# Nanobody design review: a CMD-domain protein from Ceraceosorus

An arginine on one helix of the target, a CMD-domain-containing protein from Ceraceosorus, was the site's most distinctive residue. In the starting complex it lay against aromatic side chains of the nanobody framework and formed a salt bridge with CDR3. All structures and binding effects here were computed, and experiments might show something different.

Target sequence: MSGKTSSSSSSSLAKGINAQDTQAELHRKGESNRREVMGSTFVDRALSSASPFSLAIQDFATTHAWGAVWGREGLSPRDRSLLNIGMLTALDKQNELAGHVRGALNNGLGEKEIQEALIQATIYSGMPAGMAAFRTADTVLKSWREDHGLKPDEVIPAAPRGRQGA

Starting nanobody: QVQLQESGGGSVQAGGSLKLSCAASGRTGSLYLMGWFRQAPGQDREFVATIKKDGTTRYADSVKGRFTISRDNAKNTGYLQMNSLKPEDTAVYYCAADLEEPYYIDYPDEYWGQGTQVTVSS

The two are predicted to dock like this:
Amino acid sequence: MSGKTSSSSSSSLAKGINAQDTQAELHRKGESNRREVMGSTFVDRALSSASPFSLAIQDFATTHAWGAVWGREGLSPRDRSLLNIGMLTALDKQNELAGHVRGALNNGLGEKEIQEALIQATIYSGMPAGMAAFRTADTVLKSWREDHGLKPDEVIPAAPRGRQGA
Amino acid sequence: QVQLQESGGGSVQAGGSLKLSCAASGRTGSLYLMGWFRQAPGQDREFVATIKKDGTTRYADSVKGRFTISRDNAKNTGYLQMNSLKPEDTAVYYCAADLEEPYYIDYPDEYWGQGTQVTVSS
Repeated sequence: MSGKTSSSSSSSLAKGINAQDTQAELHRKGESNRREVMGSTFVDRALSSASPFSLAIQDFATTHAWGAVWGREGLSPRDRSLLNIGMLTALDKQNELAGHVRGALNNGLGEKEIQEALIQATIYSGMPAGMAAFRTADTVLKSWREDHGLKPDEVIPAAPRGRQGA
Repeated sequence: QVQLQESGGGSVQAGGSLKLSCAASGRTGSLYLMGWFRQAPGQDREFVATIKKDGTTRYADSVKGRFTISRDNAKNTGYLQMNSLKPEDTAVYYCAADLEEPYYIDYPDEYWGQGTQVTVSS
């Protein structure tokens, strides 16, 4: 028996989309990925808040976004966070942007990388969108520093690359 | 802006009971969700219980049958009755609230209290 089972499942996004995965399997992978990126307290509040009507969109997003897309190996979770930050800046979706800035930090992106992504997005989305995105991101960074015992102006470092055994 | 204030924490012997309260104040309408999370030293904050304004509840498996969450919508106050306490229940307990149902998977809006310490000695 190979030692493959000892290596990774508790600390990283669920890996690999199997073409034969059932909807239930994708949902389980999606919930795990969502907790890893967005945080367990966020997911538990979302589950507690869902109505019978809204469960449909929660289940759809968990299965198809978090399971089927975030579980793909073609882009790293860090790169997916950067892409989402750019798109949400351009779409002017500030609530969702705040969530994905937090998700980027959870995925090991640092403050400097997020700043560079916002600068890039500003040039291609326009100054008003960029200014709004900076305001949103700045608020998330302040909250993150408080939550992690950092000083108010401390630069949040990126996590070391390869922490998931890549 | 919603402000949440917890009370009722303290020390108790294993098998004992405590009742936590969370009073919400500020310019809010009915709170959609009120709830409790807890954090032991060196651990991530974990879900304990929630209650919607219509009375629907959800509990963590570890507390089912021992904890009861309730709310008084007129007072904007939530309560957590904790019975049959175990040393493993020792933590700082945080009240949480949502003003409205979050319809997006990435909703970041979180209201938290400052926390109240619960200590259960063996």

Numbering is sequential along each chain, with no antibody scheme. Each variant was made from, and compared with, the incumbent, the best design at that point.

## CDR3 and the CDR2 salt bridge

The first variant, P108F, replaced a CDR3 proline that rested against target A98 and G99. The mutation was predicted to benefit binding, and the variant became the incumbent. F108 met target F42, while binder Y107 took up the contact with A98. The aromatic pairing probably outweighed losses elsewhere, including binder E101's hydrogen bond to the backbone of target S51.

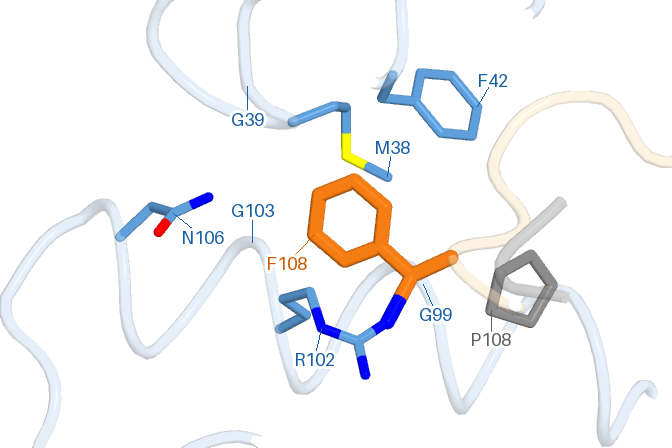
P108F near target F42 and G99, with the old side chain gray, the new one orange and target residues blue. Only one of the repeated predictions is pictured each time, with dashes for its possible hydrogen bonds; some don't hold up in repeat predictions, and the text doesn't count them.

R58Y changed the CDR2 arginine that formed a salt bridge with target D44, hydrogen-bonded to its backbone and to S48, and touched L47. The mutant was expected to bind far less avidly than the incumbent. It could not be placed reliably on the target, plausibly because tyrosine lacks arginine's charge and spread of hydrogen-bond donors.

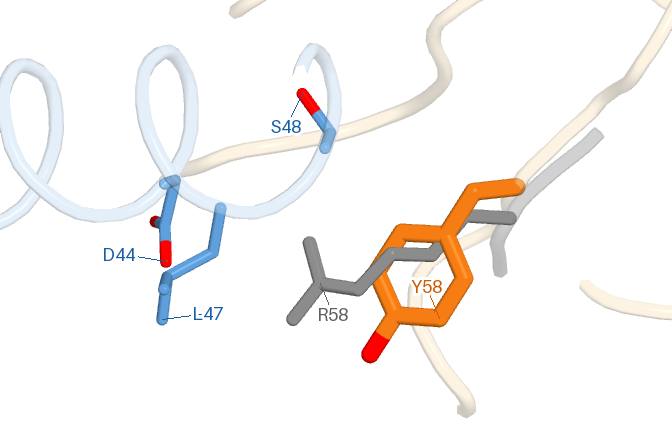
R58Y beside target D44, L47 and S48.

E101P and P102D together altered CDR3 residues that grazed target S51 and lay against S49, respectively. With this pair, modelled binding was looser. P101 met S51, and the D102 backbone hydrogen-bonded to target S49, S54 and Q58, but binder Y32 lost its bond to the S49 backbone. Moving the proline may have strained the loop; the contacts alone did not explain the decline.

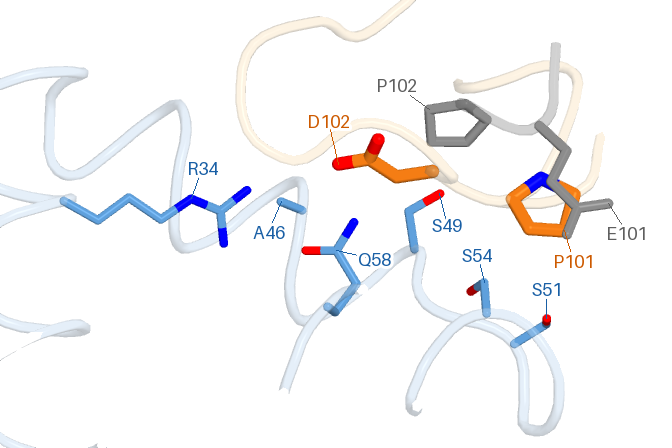
E101P and P102D near target S49, S51, S54 and Q58.

R58Y returned alongside E110D, removing the salt bridge to target D44 and shortening a CDR3 glutamate that skimmed target R45. The combination was predicted to be highly detrimental to binding. No dependable pose emerged, and since R58Y alone had done similar damage, the effect of E110D remained unknown.

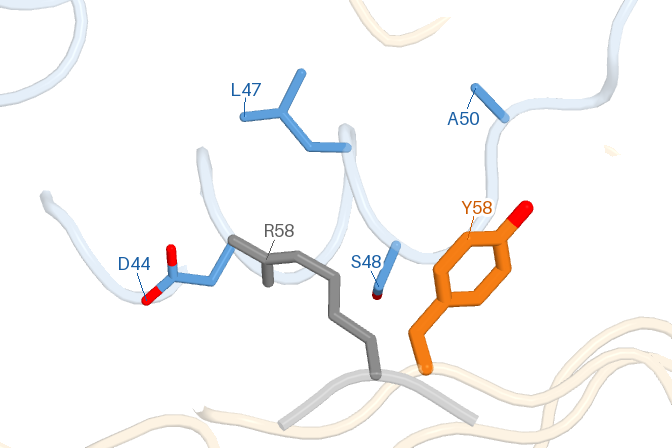
R58Y among target D44, L47, S48 and A50.

## CDR3 tyrosines along target N95 and E96

Y107E put a carboxylate in place of a ring that leaned on target N95 and A98. The mutant was expected to bind less avidly. E107 only brushed target F42, binder Y104 left N95, and binder D98 lost its hydrogen bond to target S49. The ring had probably helped seat the surrounding loop.

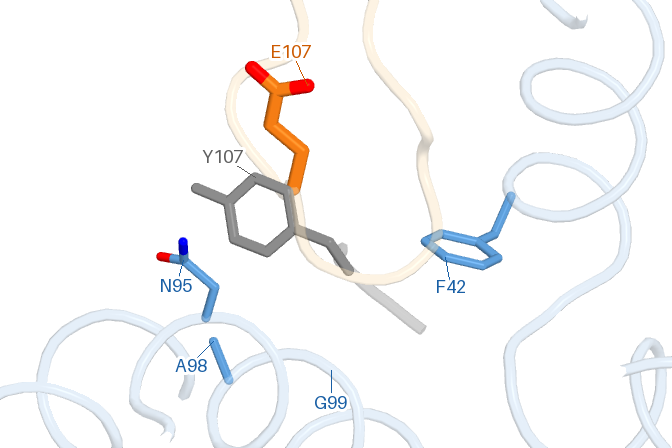
Y107E near target F42, N95 and A98.

Y104A was paired with E110L. Binder Y104 had hydrogen-bonded to target N95 and lain against N95 and E96, whereas E110 scarcely reached target R45. Computed binding was much looser, with no well-defined pose. Losing the tyrosine's contacts or the glutamate's charge could have contributed, but the two were not separated.

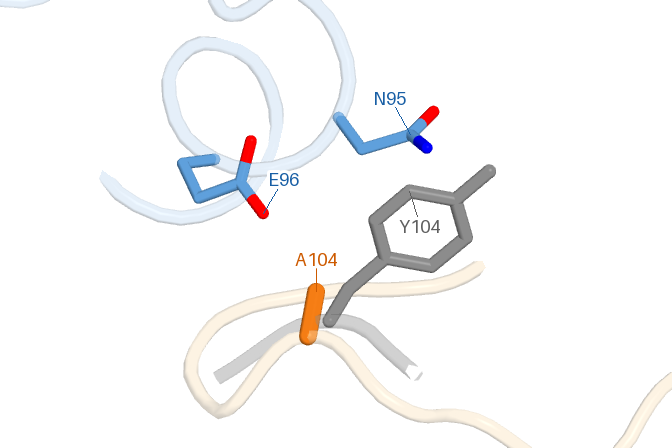
Y104A beside target N95 and E96.

Y104F and I105N removed the tyrosine hydroxyl near target N95 and replaced an isoleucine that touched target A61 and bonded to R34 through its backbone. The predicted effect on binding was severely detrimental. The complex became uncertain; a lost hydrogen bond and a polar amide in a nonpolar spot were both plausible causes.

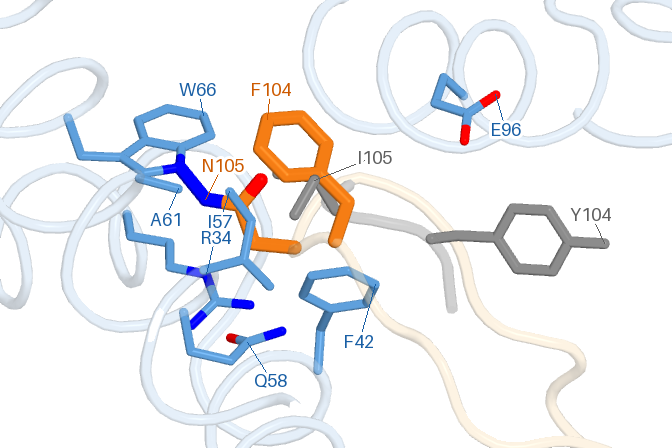
Y104F and I105N near target R34, A61 and E96.

Y103L and Y104W changed neighbouring tyrosines, the first against target S54 and the second against N95 and E96. This mutant was expected to bind far less avidly. L103 kept no stable contact, W104 only grazed target F42 and Q58, and binder D98 lost its bond to target S49. The reshaped loop apparently fitted the surface poorly.

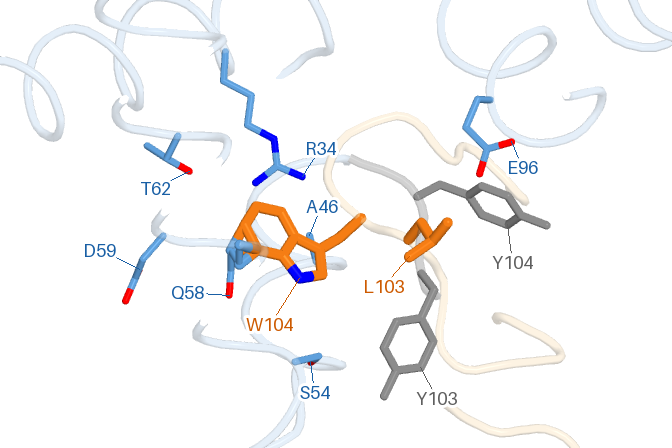
Y103L and Y104W near target S54, Q58 and E96, with the old binder laid onto the new pose.

Y104I alone replaced the ring that contacted target N95 and E96. Modelled binding was looser. I104 settled against target F42 and A46, with backbone hydrogen bonds to R34 and Q58, while binder D98 again lost its bond to target S49. This rearrangement may have cost more than the new packing returned.

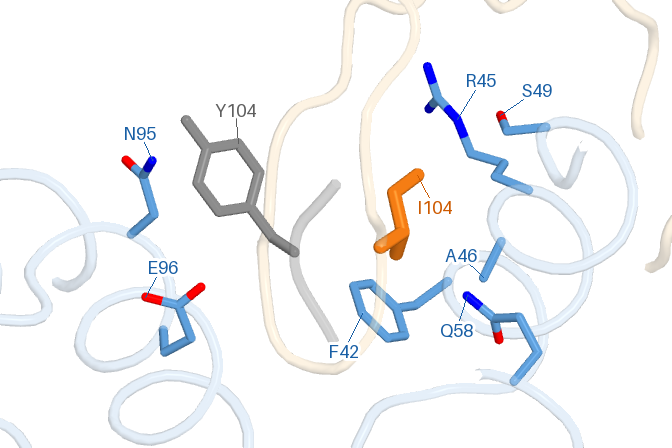
Y104I among target F42, A46, Q58 and N95.

## Around target S49 and H100

Y32I replaced the CDR1 tyrosine that covered target S49 and hydrogen-bonded to its backbone. The mutation was predicted to be detrimental to binding. I32 hardly reached S49, and binder K52 also lost its contact there. Isoleucine was probably too short, and its side chain offered no hydrogen-bond donor.

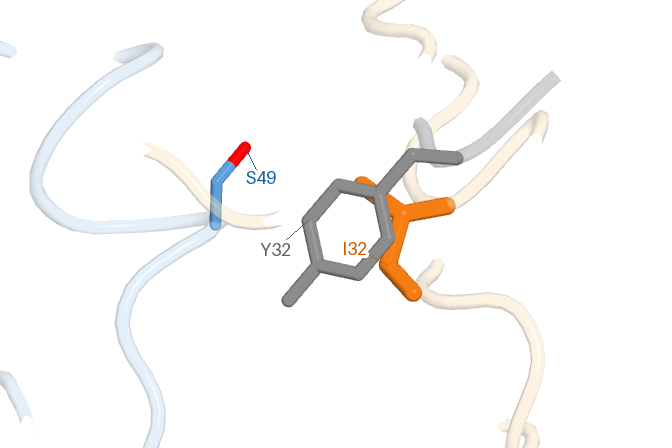
Y32I beside target S49.

D106N neutralized a CDR3 aspartate that touched target M38 and H100 and hydrogen-bonded to W66 and H100. The mutant was expected to bind less avidly. N106 made only a glancing contact with target N95, and the binder's bonds from I105 to target R34 and from D98 to target S49 disappeared. Since size hardly changed, the carboxylate itself seemed to matter.

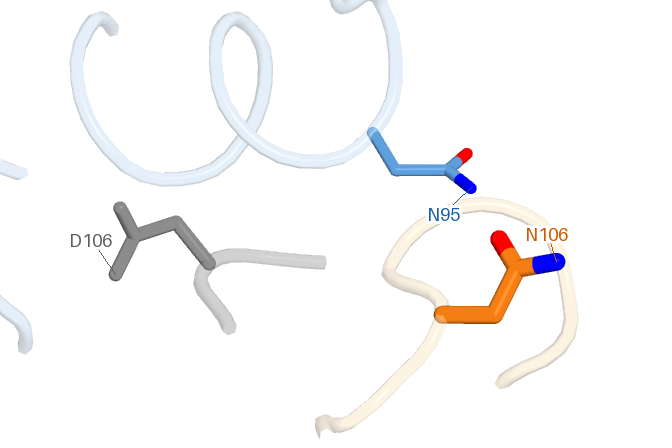
D106N near target N95, with the old binder laid onto the new pose.

D106F and F108Y replaced that same aspartate and added a hydroxyl to the ring facing target F42. Together they gave much looser computed binding. F106 lay against target E96 and H100 without the former hydrogen bonds, Y108 moved to target R102, and binder Y104 left target N95. Extra bulk at either position could have displaced the loop.

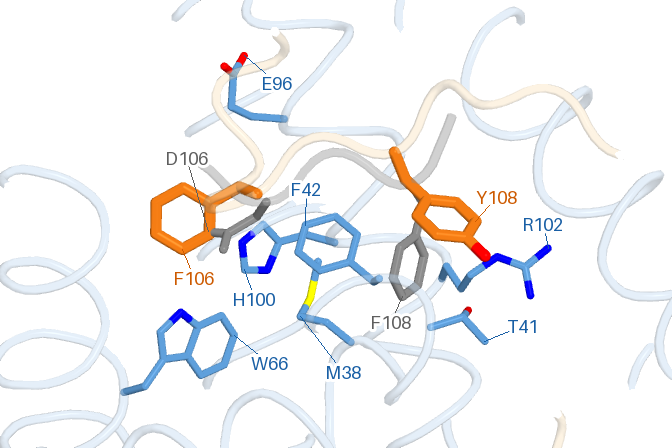
D106F and F108Y near target F42, E96, H100 and R102.

T50N and P102Y changed a CDR2 threonine hydrogen-bonded to target S48 and the CDR3 proline against target S49. The pair was predicted to be strongly detrimental to binding. No trustworthy pose remained to show whether a disturbed hydrogen bond or a bulkier, less constrained loop was responsible.

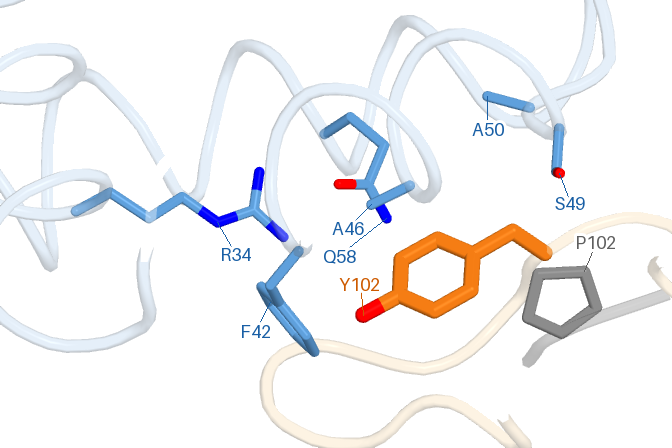
P102Y near target A46, S49 and Q58.

I105E introduced a charge where the binder had touched target A61 and made a backbone hydrogen bond to R34. The mutant was expected to bind far less avidly. Its placement was unresolved, but burying a carboxylate against a nonpolar patch was a likely penalty, consistent with the earlier variant containing I105N.

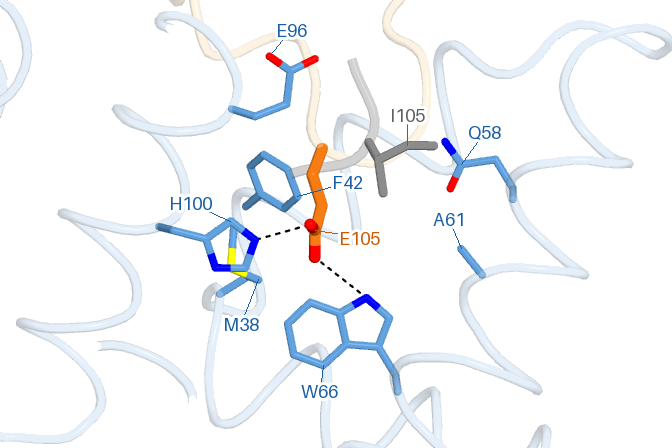
I105E among target M38, F42, A61 and W66.

## The target's S48–A50 stretch and the middle of CDR3

K52S shortened a CDR2 lysine that ran along target S49 and hydrogen-bonded to the A50 backbone. Modelled binding was much looser, and the nanobody found no convincing position. Serine presumably could not span the distance to that backbone.

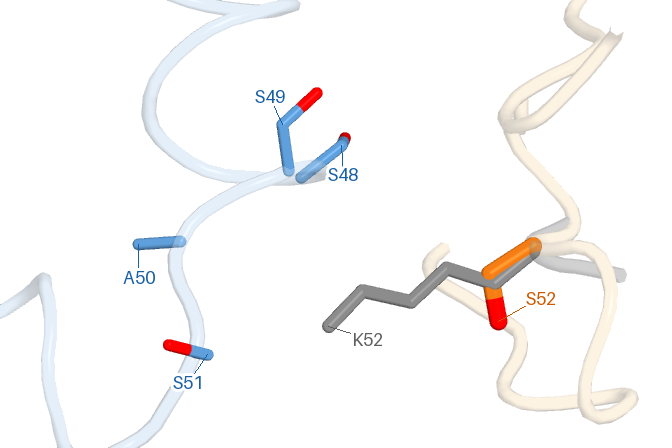
K52S near target S49 and A50, with the variant laid onto the earlier design's pose.

K52R and Y104S changed both the lysine reaching target A50 and the tyrosine against target N95 and E96. The pair was predicted to benefit binding, and both mutations joined P108F in the incumbent. R52 kept the bond to the A50 backbone, the S104 backbone bonded to target Q58, and binder E101 regained its bond to the backbone of target S51. Arginine may have preserved reach while serine let CDR3 settle, but neither mutation was tested alone.

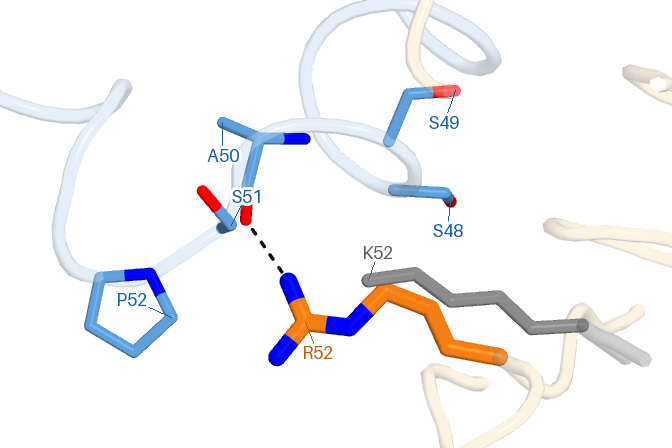
K52R beside target S49, A50 and S51.

L33Y enlarged a CDR1 leucine that sat against target S48. The mutant was expected to bind far less avidly than the new incumbent. Y33 hydrogen-bonded to S48 and touched S49, but binder T50 lost its bond to S48, and binder R58 its bond to the backbone of target D44. The larger ring probably gained its contacts at CDR2's expense.

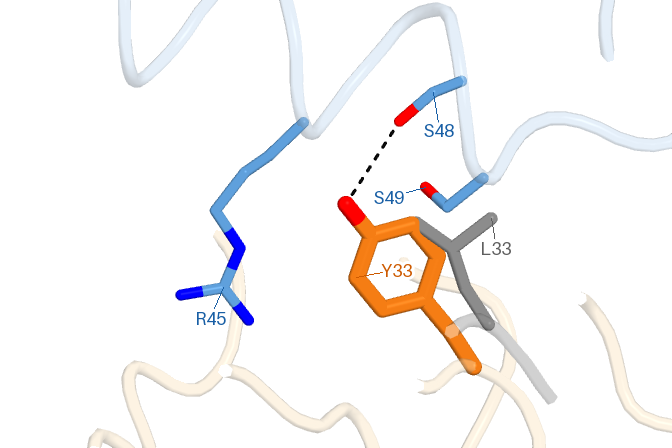
L33Y near target R45, S48 and S49.

P102L and D106E replaced the proline against target S49 and lengthened the aspartate that now touched target E96 and hydrogen-bonded to H100. Computed binding was looser. L102 met target R45 and A46 and made a backbone bond to S49; E106 touched target M38 and H100 and bonded backbone to backbone with G99. The H100 hydrogen bond was gone, as were binder D98's bond to target S49 and binder F108's contact with target R45, suggesting a less well-seated loop.

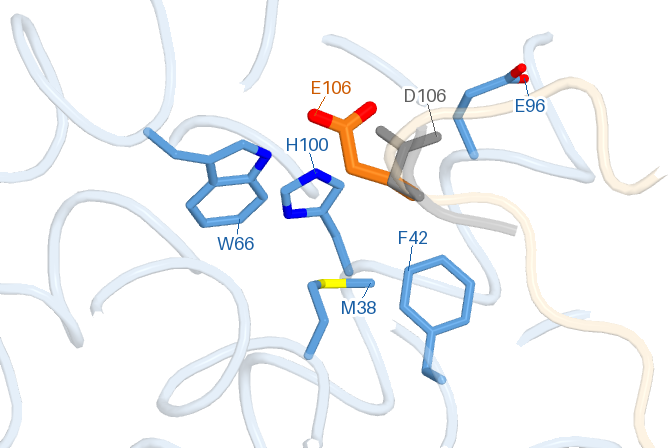
D106E among target M38, E96 and H100.

## The whole interface

The best design carried P108F, K52R and Y104S. It was predicted to bind far better than the starting nanobody, with moderate confidence in the modelled interface.

Final sequence: QVQLQESGGGSVQAGGSLKLSCAASGRTGSLYLMGWFRQAPGQDREFVATIRKDGTTRYADSVKGRFTISRDNAKNTGYLQMNSLKPEDTAVYYCAADLEEPYSIDYFDEYWGQGTQVTVSS

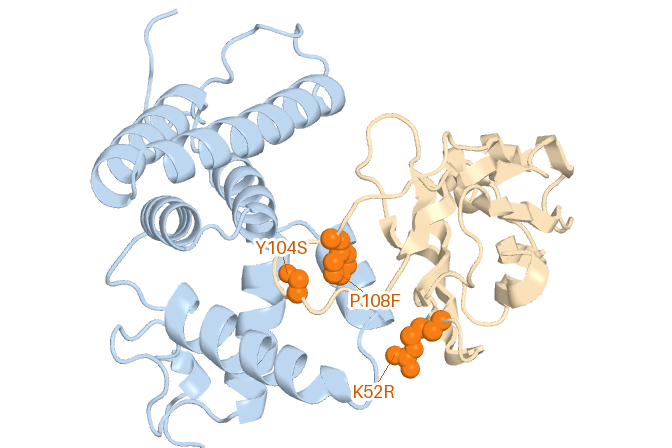
The final complex, with the target pale blue, the binder pale orange and the side chains changed from the start as orange spheres.

Along the target's D44–A50 stretch, the predictions favored long, basic side chains at binder positions 52 and 58, a hydrogen-bonding tyrosine at 32, and leucine over tyrosine at 33. Binder F37, F47 and D98 also engaged target D44 or R45, although they were never mutated.

In CDR3, they favored phenylalanine at 108 against target F42, nonpolar isoleucine at 105, aspartate at 106 beside target H100, and tyrosine at 107. Serine at 104 was supported only alongside R52, and proline at 102 only by the decline of double mutants. The changes to avoid were charge at 105 or 107, a short side chain at 52, loss of the charge at 58 or 106, and new contacts that displaced existing hydrogen bonds to target D44, S48 or S49.